The target is the SKP1 component POZ domain-containing protein from Aedes albopictus.

Target sequence: MSSRTITQIKLQSDDGPIFEVSQQKYKWFNTIMSMVEGPFRTTKIEVVIPVPNVNASCIEKVLEWTEYHIDDKPLDENNDSIPDIGEWDRKVLQVEKNLLMELILASDYLGNNRLLDITSRTIID

Starting minibinder sequence: MSEEEEKERARLKKELYAVLAGMRSERAKKVFLRYLKYAKTVEQFEAFIELAKDYKDRRAQQLFKLGKKLQ

All structures and outcomes here are computed predictions, and none has been tested in an experiment.

## Mutant 1: position 58

Q: With R to I at binder position 58, is binding to the target tightened or loosened?

A: Greatly loosened, by the look of the prediction. R58, in helix 3, hydrogen bonds to target N98 and lies against target M101. The mutant finds no reliable binding position, perhaps because a short, branched side chain cannot span this site.

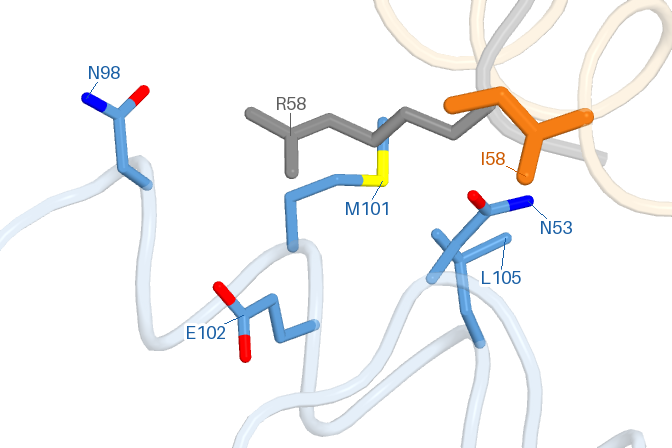
R to I at position 58, with the old side chain gray, the new one orange, and target residues including N98 and M101 blue. In every panel, a dashed line is a polar contact in that particular model; the text goes by what most predictions agree on, which may be fewer bonds.

## Mutant 2: positions 31, 34 and 54

Q: Can I order V to T at position 31, R to K at 34 and D to N at 54 without worrying about losing binding?

A: Yes, binding is predicted to improve, and this becomes the parent sequence. T31 and N54 retain the contacts with target L116 and M101, respectively. K34, in helix 2, keeps the salt bridge to target D117 and adds hydrogen bonds to the backbone of target loop residues N79 and S81. Binder K37 also gains a salt bridge to target D80. Gripping that loop may help, though this mutant cannot separate the three edits.

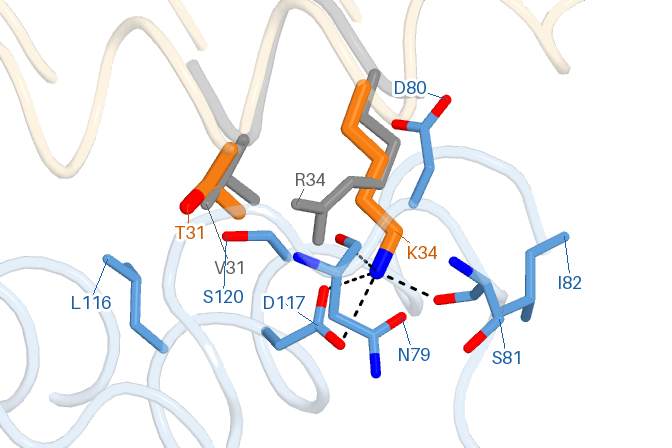
R to K at position 34 and V to T at 31, with target N79, D80, S81, L116 and D117.

## Mutant 3: position 58

Q: Would R to M at position 58 let the mutant outcompete the parent sequence for the target?

A: Plausibly not; they are predicted to be evenly matched, so R58 stays. M58 loses the hydrogen bond to target N98 but rests against target M101, E102 and L105. A long, flexible side chain seems sufficient, even without charge.

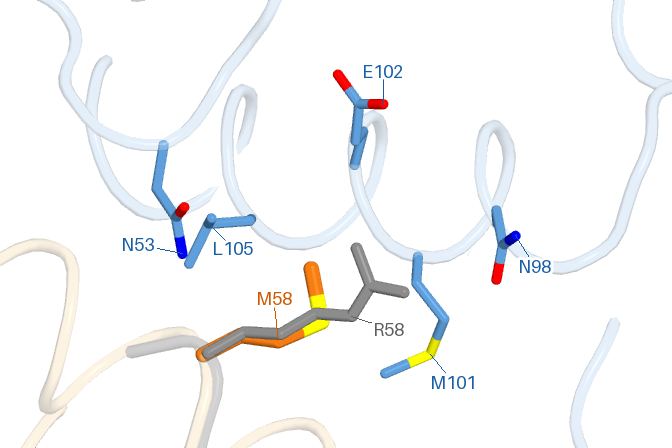
R to M at position 58, with target N98, M101, E102 and L105.

## Mutant 4: position 35

Q: So if I introduce Y to L at position 35, does binding go down?

A: Yes, predicted binding drops. L35, in helix 2, still touches target I82, S120, R121 and I124, but loses the tyrosine's hydrogen bonds to target D117. Binder R27 also shifts away from target D108. Hydrophobic contact alone appears insufficient at position 35.

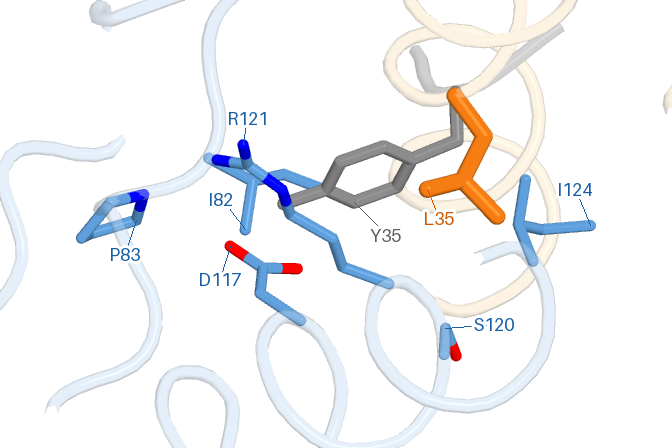
Y to L at position 35, with target I82, D117, R121 and I124.

## Mutant 5: position 34

Q: What is the net effect on binding when the parent sequence takes K to R at position 34?

A: A large predicted loss. R34 keeps the salt bridge to target D117 but releases target N79, D80 and S81, and binder K37 loses its salt bridge too. This reversal isolates lysine's contribution to mutant 2: its compact charged tip probably fits the loop better than arginine's broad one.

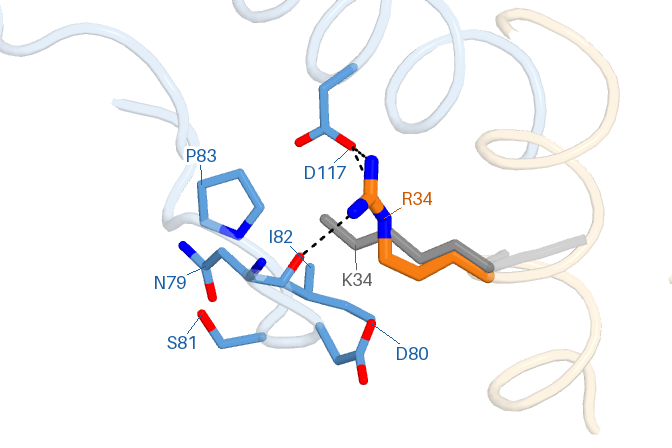
K to R at position 34, with target N79, D80, S81 and D117.

## Mutant 6: position 59

Q: Could you give me your verdict on R to H at position 59: a help, a hindrance, or neither for binding?

A: A predicted help, and H59 joins the parent sequence. This helix 3 position keeps its contact with target L105 but gives up a salt bridge to target D108, while binder K65 gains packing against target D14. These contacts do not clearly explain the improvement.

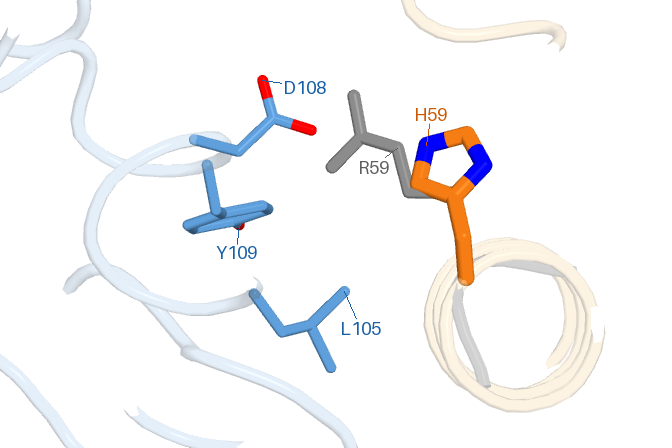
R to H at position 59, with target L105, D108 and Y109.

## Mutant 7: positions 34, 37 and 65

Q: With K to E at position 34, K to Y at 37 and K to L at 65, is binding tightened or loosened?

A: Much loosened, as modelled. The lysines form salt bridges to target D117, D80 and D14, respectively. None of their replacements holds a lasting contact, and the binder sits differently. Removing positive charges that face an acidic surface is the likely cause, though each edit's share is unknown.

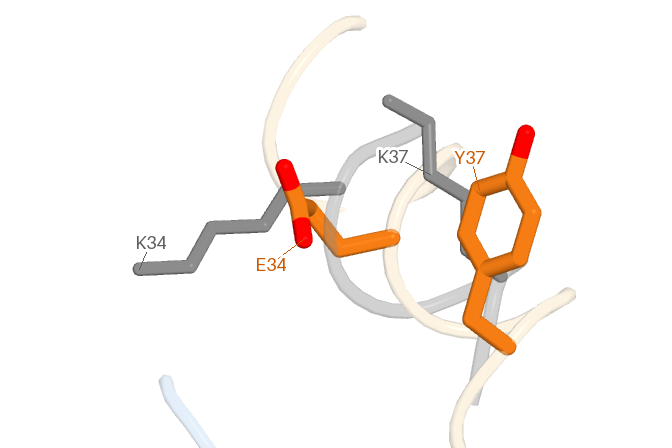
Overlay of K to E at position 34 and K to Y at 37, with no target residues drawn.

## Mutant 8: position 34

Q: Can I order K to S at position 34 without worrying about losing binding?

A: No, binding is expected to fall sharply. The binder docks differently, and S34 has no stable partner. Small and uncharged, serine probably cannot link target D117 to the target loop as lysine does.

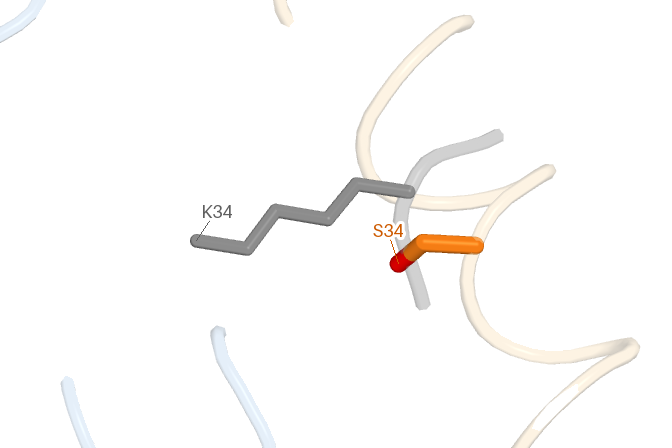
Overlay of K to S at position 34, with no target residues drawn.

## Mutant 9: position 37

Q: Would a mutant with K to R at position 37 outcompete the parent sequence?

A: Plausibly not; their predicted binding is similar, and K37 stays. The salt bridge from this helix 2 position to target D80 disappears without replacement, suggesting that it is dispensable.

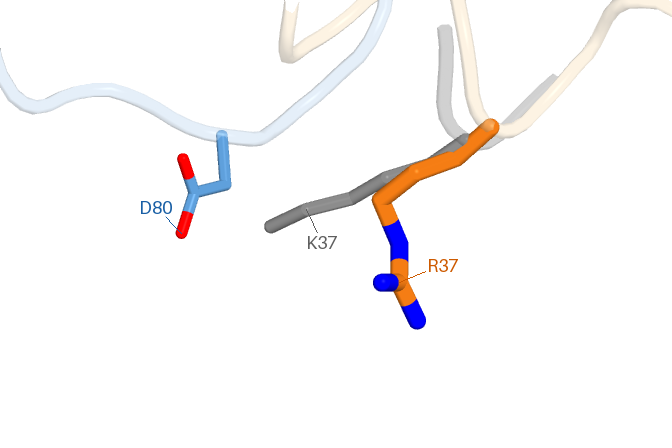
K to R at position 37, with target D80.

## Mutant 10: positions 25, 55 and 65

Q: So if I introduce S to P at position 25, Y to E at 55 and K to N at 65, does binding go down?

A: Yes, predicted binding drops steeply, with no convincing complex. In the parent sequence, S25 and Y55 both hydrogen bond to target D108, and K65 pairs with target D14. E55 would also put negative charge beside target D108 and the hydrophobic I104 and L105. Any of the edits could be responsible.

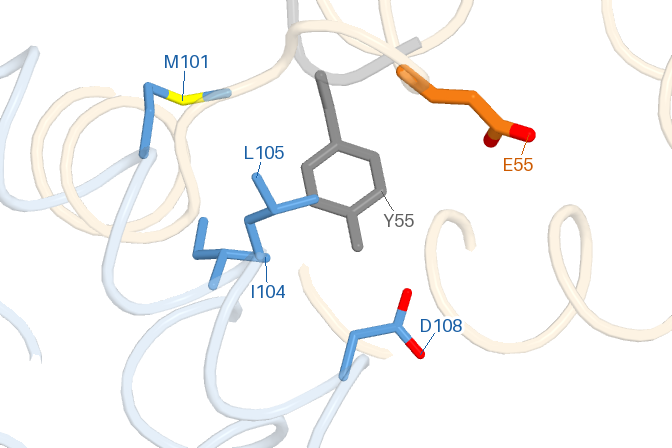
Y to E at position 55, overlaid on the parent complex, with target I104, L105 and D108.

## Mutant 11: positions 39, 58 and 62

Q: What is the net effect of A to I at position 39, R to Q at 58 and Q to S at 62?

A: A large computed loss in binding, leaving the binder's placement uncertain. In the parent sequence, loop residue A39 only grazes target I124, R58 reaches target N98, and Q62 nestles among target P52, N53, L105 and Y109. Shortening the latter two may undermine helix 3's hold, but no edit is isolated.

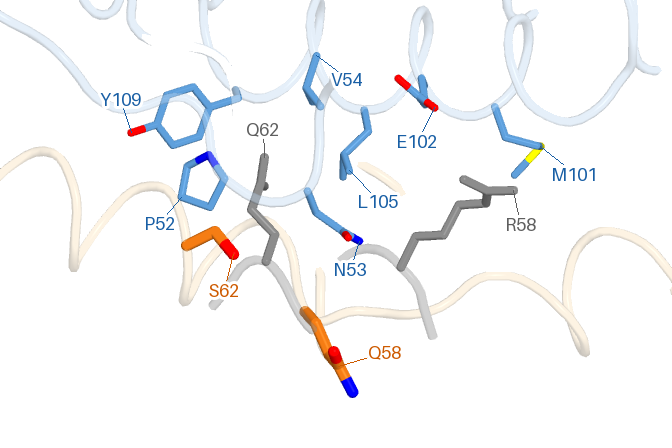
Q to S at position 62 and R to Q at 58, overlaid on the parent complex, with target P52, N53, L105 and Y109.

## Mutant 12: position 55

Q: What is your verdict on Y to F at position 55: a help, a hindrance, or neither?

A: Neither, really, in the prediction, so Y55 stays. The helix 3 ring still lies against target I104, L105 and D108, while losing the contact with target M101 and the hydrogen bond to D108. The ring seems to matter more than its hydroxyl.

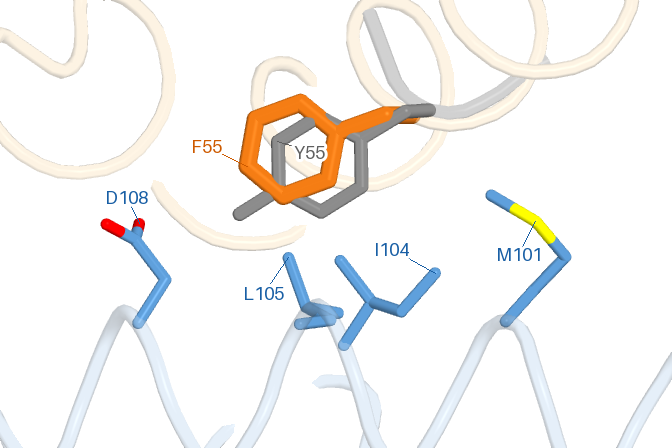
Y to F at position 55, with target M101, I104, L105 and D108.

## Mutant 13: positions 27, 28 and 66

Q: With R to Y at position 27, A to D at 28 and L to Q at 66, is binding tightened or loosened?

A: Severely loosened, according to the prediction, and no dependable docking emerges. The edits remove R27's salt bridge to target D108, introduce an acid near that same aspartate, and make the residue facing target P52 polar. Each could contribute.

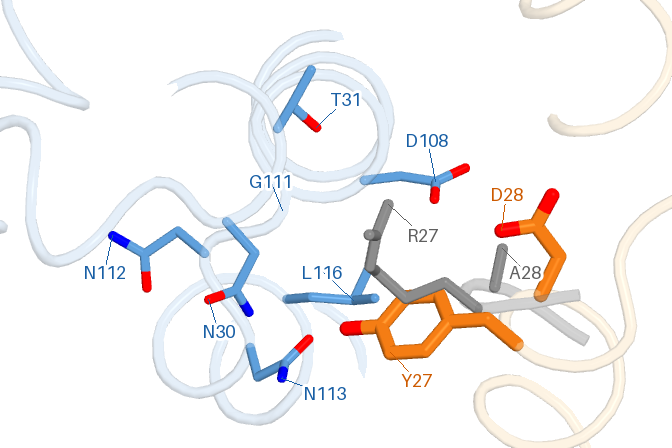
R to Y at position 27 and A to D at 28, overlaid on the parent complex, with target D108, G111 and L116.

## Mutant 14: position 25

Q: Can I order S to A at position 25 without worrying about losing binding?

A: No, a large drop is predicted. S25, in a binder loop, hydrogen bonds to target D108, which alanine merely brushes. Binder R27, F32 and Y35 also lose contacts, so the hydroxyl may help seat helix 2.

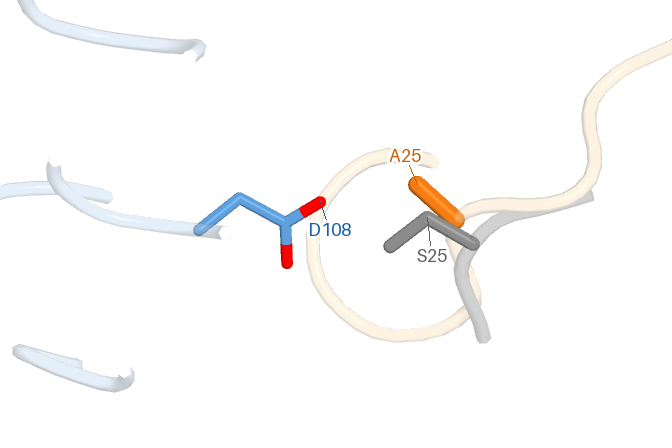
S to A at position 25, with target D108.

## Mutant 15: positions 44, 55 and 61

Q: Would a mutant with Q to R at position 44, Y to F at 55 and Q to A at 61 outcompete the parent sequence?

A: No, it is predicted to lose by a wide margin. In helix 3, R44 forfeits a hydrogen bond to the backbone of target I124, and A61 scarcely reaches target N53, which Q61 rests against. Since F55 alone is tolerated, the glutamine edits or the combination probably cause the loss.

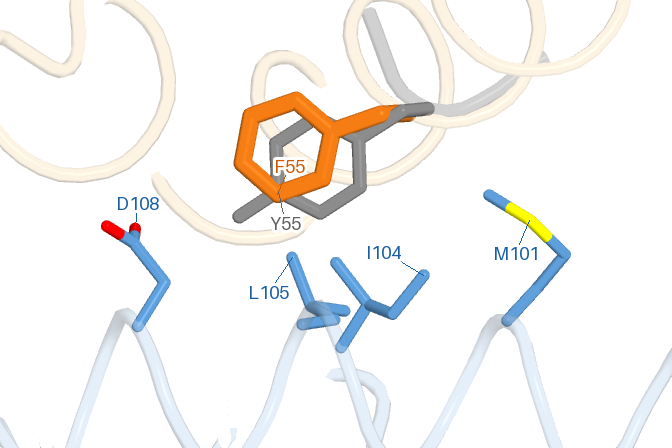
Y to F at position 55 in this mutant, with target M101, I104, L105 and D108.

## Mutant 16: position 35

Q: So if I introduce Y to E at position 35, does binding go down?

A: Yes, modelled binding drops. E35 gains a salt bridge to target R121, but sheds most of the ring's packing and puts negative charge near target D117. Those costs apparently outweigh the new bridge.

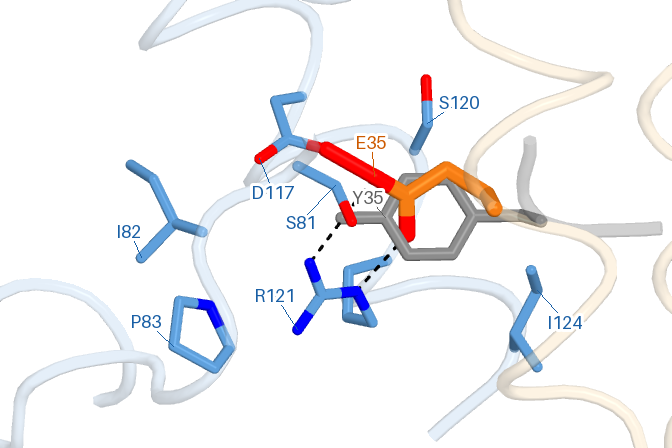
Y to E at position 35, with target I82, D117, R121 and I124.

## Mutant 17: position 34

Q: What is the net effect on binding of K to M at position 34?

A: A large predicted loss, with no well-defined complex. Methionine approaches lysine's length but lacks the charged amine that bonds to target N79, S81 and D117, so reach alone seems inadequate.

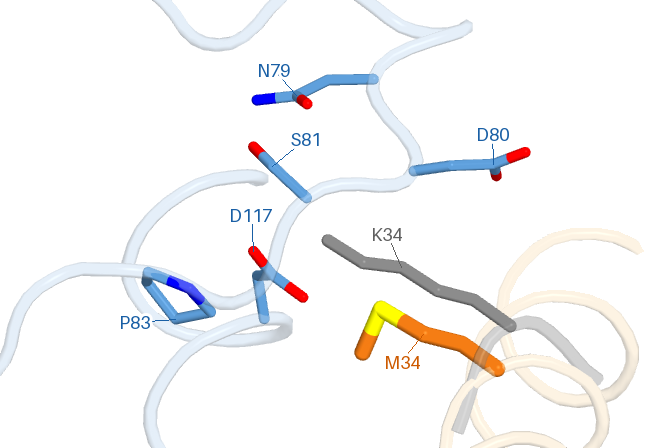
K to M at position 34, overlaid on the parent complex, with target N79, S81 and D117.

## Mutant 18: position 58

Q: Could you give me your verdict on R to F at position 58: a help, a hindrance, or neither?

A: A major hindrance to predicted binding. F58 leans on target N53 and L105, abandoning target N98 and M101, and several helix 2 contacts disappear. A rigid ring probably cannot follow the surface as arginine and methionine do.

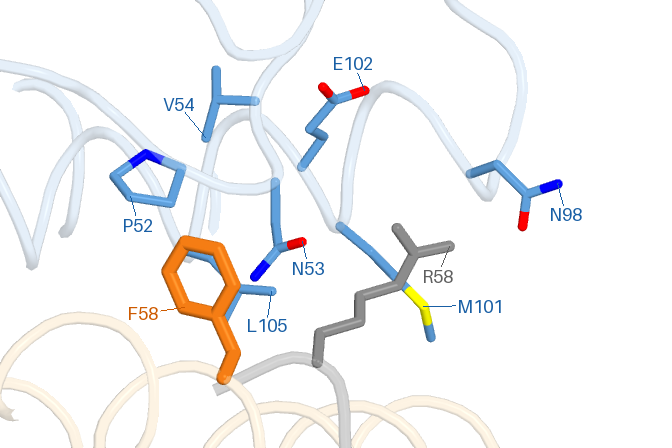
R to F at position 58, with target N53, N98, M101 and L105.

## What the target wants

The best design is mutant 6, predicted to bind far better than the start. It carries V to T at position 31, R to K at 34, D to N at 54 and R to H at 59.

Final sequence: MSEEEEKERARLKKELYAVLAGMRSERAKKTFLKYLKYAKTVEQFEAFIELAKNYKDRHAQQLFKLGKKLQ

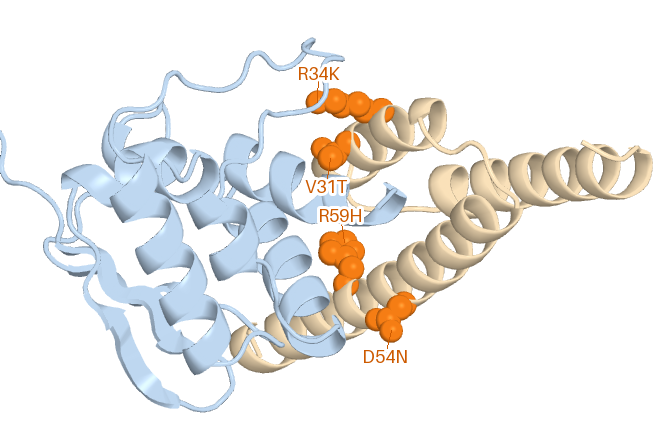
The final complex, with the target pale blue, the binder pale orange, and side chains changed from the start as orange spheres.

On binder helix 2, the predictions favor lysine at 34, linking target D117 to the N79–S81 loop, and tyrosine at 35, combining packing with hydrogen bonds. Just before that helix, they favor serine at 25 as a partner for target D108.

On helix 3, they favor an aromatic ring at 55, flexible arginine or methionine at 58, and histidine over arginine at 59, together covering target M101, I104 and L105. Support for keeping binder R27, Q44, Q61, Q62 and K65 is less direct, since they change only alongside other edits.

The predictions argue against R, S or M at 34, L or E at 35, A at 25, and I or F at 58. Negative charge near target D108 or D117 also looks best avoided.